# Side-chain replacements in a nanobody against a DUF1883 domain-containing protein

Target, a DUF1883 domain-containing protein: MSNFIHSREFLSAGDIVIVECDHQCNVRVMDDANFQDYRRGGQHRYYGGFYQRLPARIAIPHDGYWNTTIDLGGGRANIRYNIGYLKNRAA

Starting nanobody, numbered sequentially rather than by an antibody scheme: EVQLVESGGGVVQPGGSLRLSCVASRIDYNPELMAWYRQTPGNQRDWLATILLSGETHYADSVKGRFTVSRDNAKNTVYLQMNSLRPEDTALYYCRDLINNYWGQGTLVTVSS

Predicted structure:
């Protein structure tokens, strides 16, 4: 099947997705529709990209459910990772 | 540091229009993500719209079709055009830099007959 790590979370505008990984990787943050396109191998829109240095910090532009993925460009490896969220920044 | 200053609030009748401005205190300040919020007494600030440096925009369902966010990067200014205003749009309106988490002090919009 697909070789990627995935987390889905409701996030608000201004929340930050923080991805840590012990390997350079692609980190993508997508809405549900674009995540379905990503899974199918189709064209999709996302925030993020390829990170040679971690952690990656990706700001959320609007409220909604967001899908964060980590992949190694088709490669496989046992990696240590964390997907975290910095929330409640709208004080 | 940077200060964000909203203006353009006022009293308007239902069905009317207002244009809000958010001006940054520094001329080189063009953050990637700028947003508008509003707050009624006793409630959390509600997100309304986001505009990216590219011009890409996003809107809350409650204001789609009635509000338009835009930006003029040469003036370090973000605008919110509010049309077809309703009494429930009465609120204190804030702009926010989503990246650096700076807020303005707000500008009051009152929609009443």
């Amino acid at each position: 099947m697909s070789n990627f790590i995935h987390s889905r979370e409701f996030l608000s505008a201004g929340d930050i997705v923080i991805v840590e990984c012990d390997h350079q990787c692609n980190v993508r943050v997508m809405d549900d529709a674009n995540f379905q396109d990503y899974r199918r191998g189709g064209q999709h829109r996302y925030y993020g990209g390829f990170y040679q240095r971690l952690p990656a910090r990706i700001a959320i532009p609007h409220d909604g459910y967001w899908n964060t993925t980590i992949d190694l460009g088709g490669g496989r490896a046992n990696i240590r990772y964390n997907i975290g969220y910095l929330k409640n920044r709208a004080a | 540091e940077v200060q964000l200053v909203e203006s353009g609030g006022g009293v308007v009748q239902p069905g009317g229009s207002l244009r809000l401005s958010c001006v940054a205190s520094r001329i080189d300040y063009n953050p990637e993500l700028m947003a508008w919020y509003r707050q009624t007494p006793g409630n959390q600030r509600d997100w309304l719209a986001t505009i990216l440096l590219s011009g890409e925009t996003h809107y809350a369902d409650s204001v789609k079709g009635r509000f338009t966010v835009s930006r003029d990067n040469a003036k370090n200014t973000v605008y919110l055009q509010m049309n077809s205003l309703r009494p429930e749009d009465t609120a204190l309106y804030y702009c926010r830099d989503l990246i650096n988490n700076y807020w303005g002090q707000g500008t009051l919009v009152t929609v009443s007959s």

All structures and effects of sequence changes were inferred from computational predictions, not measured.

## N to S at position 101

Owing to the replacement of N by S at position 101, the predicted complex weakened sharply. In the starting design, the initial baseline, this CDR3 residue lay against target R89 and hydrogen-bonded to its backbone. The variant had no reliable binding pose, perhaps because serine is too short to stand in for the amide.

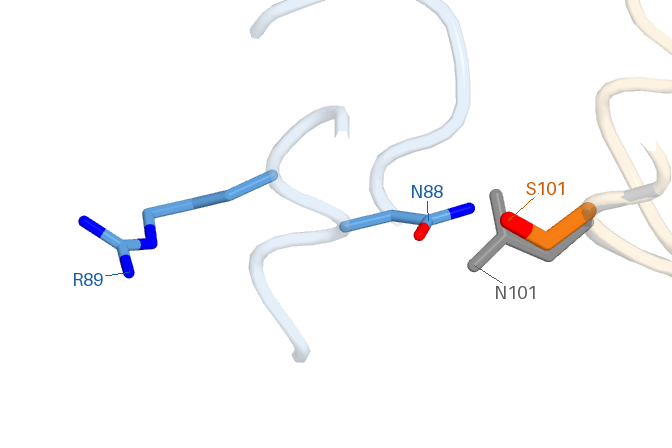
N to S at position 101 beside target N88 and R89, with the old side chain gray, the new one orange and target residues blue. Here and below, any dashes link polar atoms that lie close in one sampled model; some don't hold up in repeat predictions, and the text doesn't count them.

## L to F at position 98

For the variant with L to F at position 98, predicted affinity fell far below the baseline. L98 in CDR3 rested on target A13 and G14 and made a backbone hydrogen bond to target R89. No convincing complex emerged with phenylalanine, whose rigid ring may not fit so near the target's main chain.

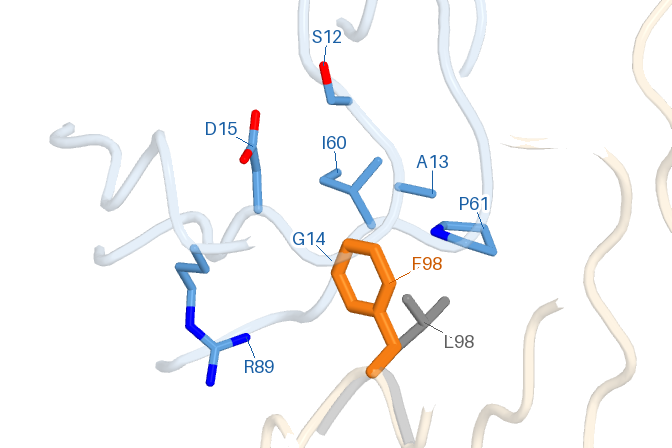
L to F at position 98, overlaid on the baseline pose near target A13, G14 and R89.

## H to N at position 58

H to N at position 58 was predicted to be strongly unfavorable for binding. H58 in CDR2 had leaned against target H62, and the variant could not be placed with confidence. Asparagine can still form hydrogen bonds, so the missing feature was plausibly the flat ring.

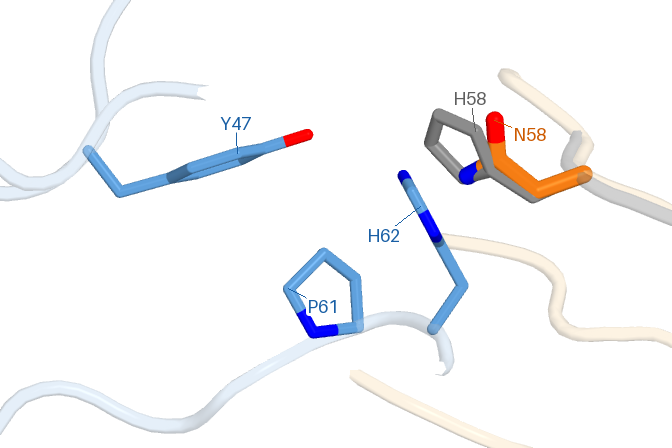
H to N at position 58, overlaid on the baseline pose near target Y47, P61 and H62.

## T to D at position 50, R to I at 96, L to S at 98 and N to K at 101

These replacements together lost heavily to the baseline in predicted binding. Binder T50 had hydrogen-bonded to the backbone of target P61, while the three CDR3 residues all engaged target R89. Lysine near that arginine could be repulsive, and serine offers little nonpolar surface, but the pose was uncertain and no single cause could be assigned.

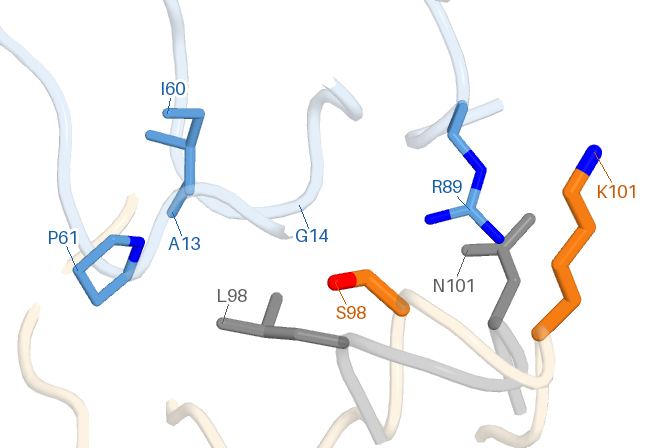
L to S at position 98 and N to K at 101, overlaid on the baseline pose near target A13, G14 and R89.

## R to Q at position 96

With R to Q at position 96, the modelled complex became much weaker. Binder R96 had hydrogen-bonded to the backbone of target R89, despite bringing two positive charges close together. Glutamine removed that pairing but gave no dependable pose, suggesting that arginine's reach and hydrogen bonding outweighed any repulsion.

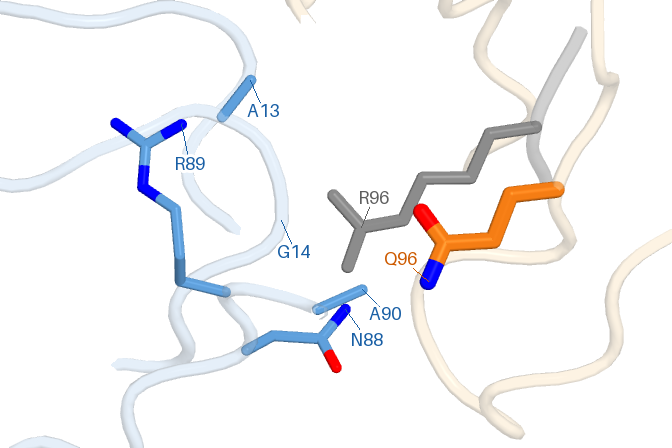
R to Q at position 96 beside target N88, R89 and A90.

## H to V at position 58

For the variant with H to V at position 58, computed affinity dropped below the baseline. Histidine's contact with target H62 gave way to an unresolved binding mode. Neither a small polar nor a small nonpolar side chain had served here, again pointing to the ring.

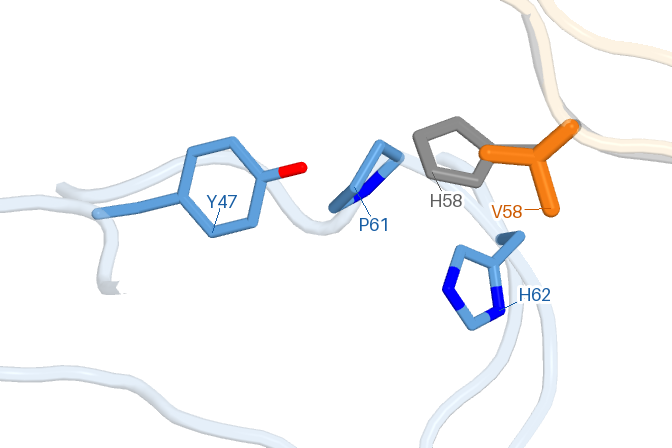
H to V at position 58, overlaid on the baseline pose near target Y47, P61 and H62.

## N to E at position 101

N to E at position 101 was highly unfavorable for predicted binding. Glutamate could in principle pair with target R89, but no reliable pose supported this. Asparagine had hydrogen-bonded to that residue's backbone, so a compact neutral amide may suit the site better than a longer, charged group.

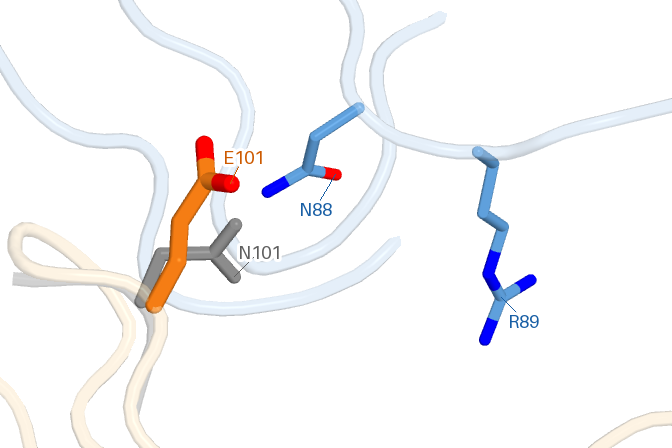
N to E at position 101 beside target N88 and R89.

## D to T at position 28, N to S at 30, P to L at 31 and L to F at 52

This variant trailed the baseline by a wide margin in predicted binding. The three CDR1 residues had made no persistent target contact, and L52 in CDR2 only grazed target Y47 and P61. Those contacts did not explain why the variant lacked a defined pose, although an altered loop shape was one possibility.

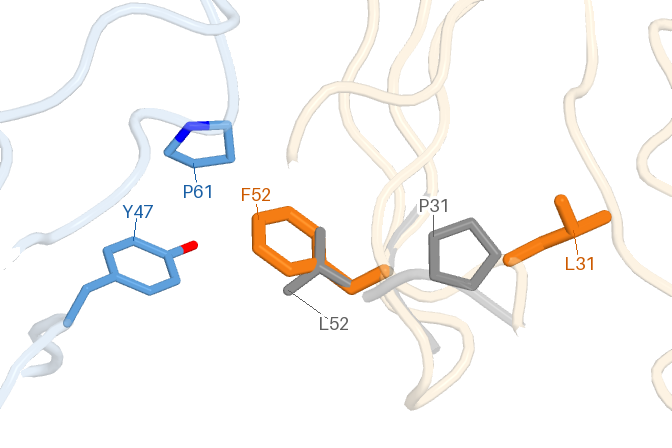
L to F at position 52 and P to L at 31, overlaid on the baseline pose near target Y47 and P61.

## I to L at position 99

Owing to I to L at position 99, the predicted complex strengthened, and the variant became the baseline. This CDR3 residue kept its backbone hydrogen bond to target R89 and now reached A59 on a target strand. Leucine branches farther from the backbone than isoleucine, which probably improved the fit.

Nearby, binder R96 gained packing against target R89. Binder L98 lost contact with target A13, and binder N101 lost its hydrogen bond to the R89 backbone.

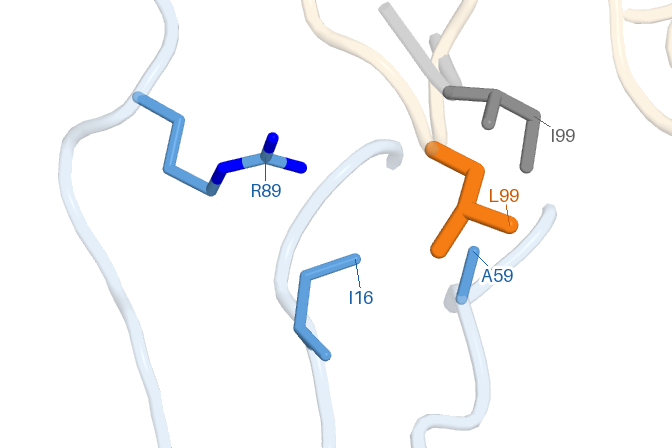
I to L at position 99 beside target I16, A59 and R89.

## L to P at position 52

For the variant with L to P at position 52, expected affinity fell steeply from the new baseline. Leucine had only brushed target Y47 and P61, too little to explain the loss of a reliable pose. Proline restricts the backbone and may have distorted CDR2 in this sequence context.

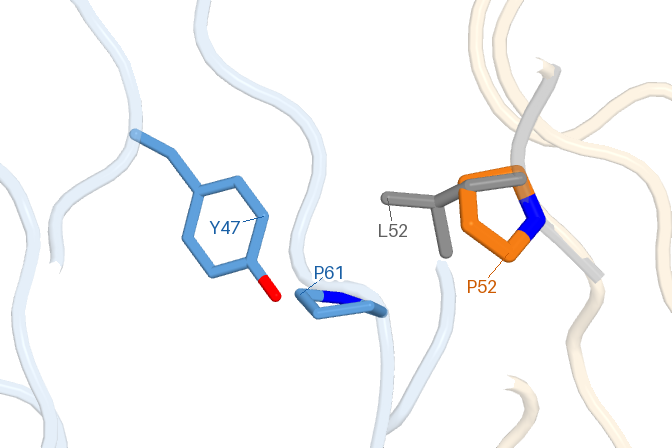
L to P at position 52, overlaid on the baseline pose near target Y47 and P61.

## L to V at position 33, T to S at 50, R to K at 96 and L to W at 99

This combination was predicted to be very unfavorable for binding. Binder L33 had covered target A59 and P61, and binder T50, R96 and L99 had met target P61, R89 and A59, respectively. The variant's placement was uncertain. Tryptophan may have crowded the strand, or lysine failed to mimic arginine, but the effects were not separable.

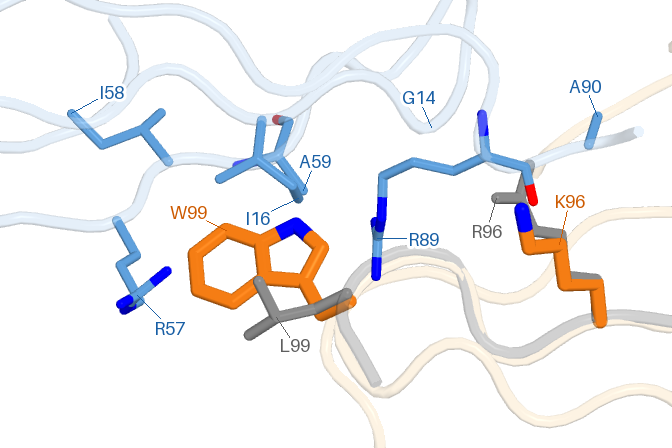
L to W at position 99 and R to K at 96, overlaid on the baseline pose near target I16, A59 and R89.

## L to W at position 33, T to W at 50, R to Q at 96 and N to D at 101

Under these replacements, the modelled complex weakened greatly, and no trustworthy pose remained. Two bulky tryptophans replaced binder residues that had both touched target P61, and aspartate replaced the amide beside target R89. Crowding was plausible, though R to Q at position 96 had already been damaging alone in the starting design.

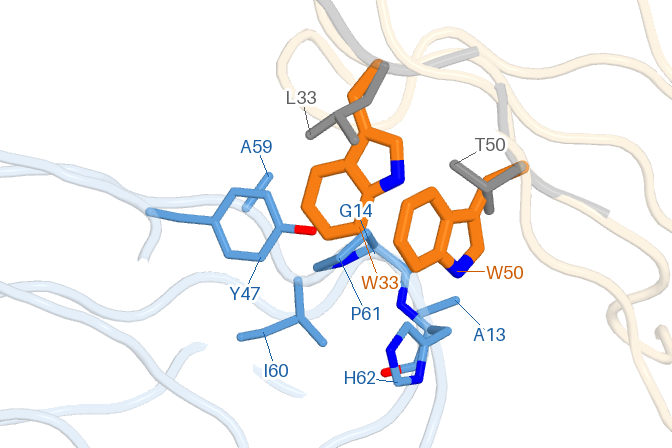
L to W at position 33 and T to W at 50, overlaid on the baseline pose near target Y47, A59 and P61.

## L to M at position 33, T to S at 50, L to P at 52 and E to H at 56

For this variant, predicted affinity rose, and all four replacements entered the baseline. Binder M33 kept leucine's contacts with target A59 and P61 and added target Y47, against which binder P52 also settled. Binder S50 preserved the hydrogen bond to the P61 backbone. Binder H56 rested on target R45, giving up glutamate's salt bridge to it and hydrogen bond to Y47.

Elsewhere, binder W47 gained a hydrogen bond to the target P61 backbone, binder H58 reached P61, and binder L99 reached target I16. Binder Y37 lost its hydrogen bond to the target A13 backbone.

Broader packing may have outweighed the lost polar contacts, but no replacement could be credited individually. Proline at position 52 had been harmful alone, so its effect apparently depended on its neighbors.

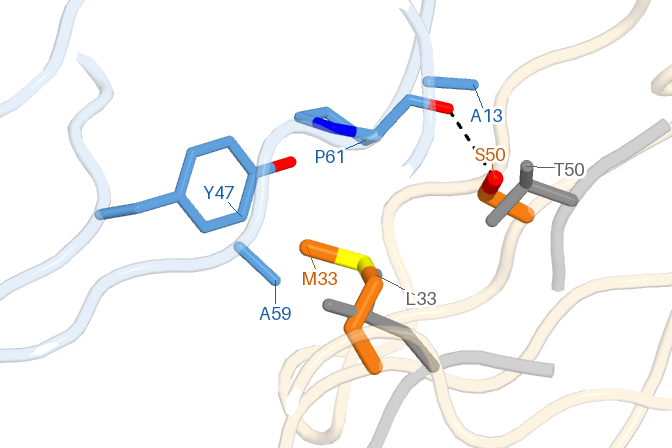
L to M at position 33 and T to S at 50 beside target Y47, A59 and P61.

## H to Y at position 58

H to Y at position 58 was favorable for predicted binding and was carried forward. In the baseline, histidine hydrogen-bonded to target Y47 and touched target P61 and H62. Tyrosine retained all of this and added packing against Y47, while binder H56 gained a hydrogen bond to target R45. The larger ring probably covered this loop surface more fully while still offering a polar group.

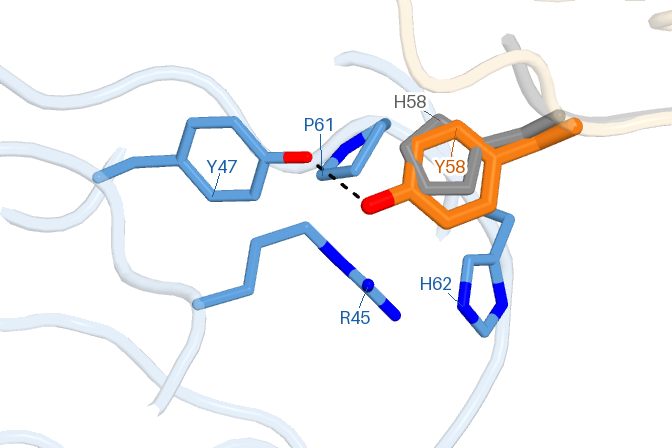
H to Y at position 58 beside target R45, Y47, P61 and H62.

## Y to K at position 58

Y to K at position 58 lost badly to the baseline in computed binding. Tyrosine had spanned target Y47, P61 and H62, whereas lysine yielded no credible pose. Like asparagine and valine, it lacks an aromatic face, and its positive charge may also be unwelcome near target R45.

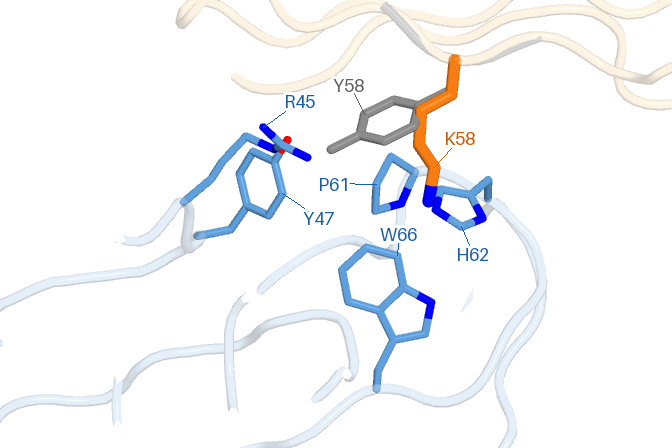
Y to K at position 58, overlaid on the baseline pose near target R45, Y47, P61 and H62.

## H to Q at position 56

Owing to H to Q at position 56, the predicted complex weakened. Glutamine kept the hydrogen bond to target R45 but lost histidine's packing against it. A ring lying against the arginine appeared to contribute something beyond the hydrogen bond.

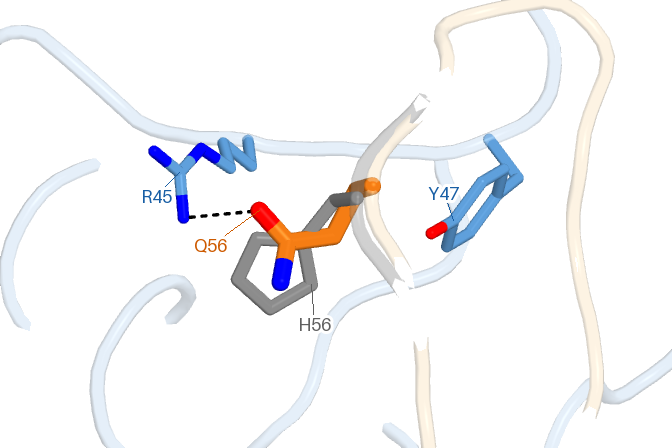
H to Q at position 56 beside target R45 and Y47.

## L to I at position 99

For the variant with L to I at position 99, which restored the starting residue, predicted affinity fell far below the baseline. The backbone hydrogen bond to target R89 and the contact with target A59 survived, but isoleucine touched target I58 instead of I16 and R57. Since the two side chains are isomers, shape was the likely cause.

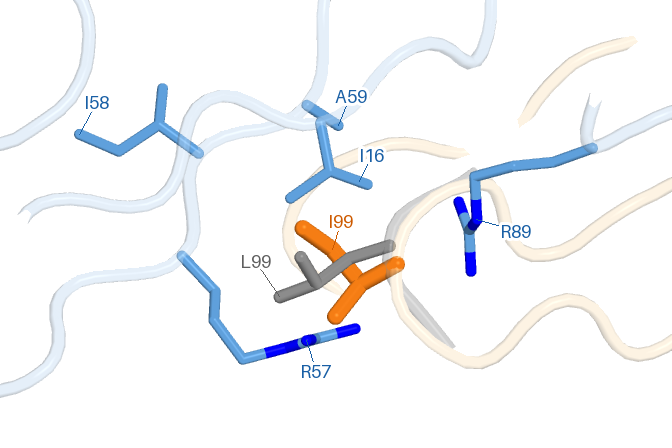
L to I at position 99 beside target I16, R57, I58, A59 and R89.

## The final design and what the predictions favored

The best design carried L to M at position 33, T to S at 50, L to P at 52, E to H at 56, H to Y at 58 and I to L at 99. Its interface was modelled with confidence, and its predicted binding was far better than that of the starting design.

Final sequence: EVQLVESGGGVVQPGGSLRLSCVASRIDYNPEMMAWYRQTPGNQRDWLASIPLSGHTYYADSVKGRFTVSRDNAKNTVYLQMNSLRPEDTALYYCRDLLNNYWGQGTLVTVSS

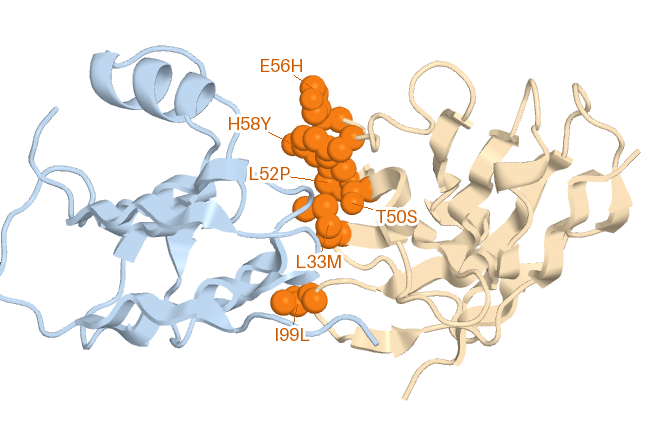
The final complex, with the target pale blue, the binder pale orange and side chains that differ from the start as orange spheres.

Around target R45, Y47, P61 and H62, the predictions favored rings that both pack and hydrogen-bond: tyrosine at binder position 58 and histidine at 56. Flexible, nonpolar M33, small hydroxyl-bearing S50 and compact P52 completed this side of the binder, though they were supported only as a group with H56. Framework W47 lay against target A13 and H62.

In CDR3, the predictions favored leucine at position 99 against target strand residues I16, R57 and A59, and leucine at 98 against target G14. Both made backbone hydrogen bonds to target R89, which was also best served by arginine at 96 and asparagine at 101.

The predictions argued against nonaromatic residues at binder position 58, glutamine at 56, phenylalanine at 98, isoleucine at 99, serine at 101, and proline at 52 without its accompanying replacements. They also disfavored simple charge matching around target R89, whether by removing the positive charge at binder position 96 or adding a negative one at 101.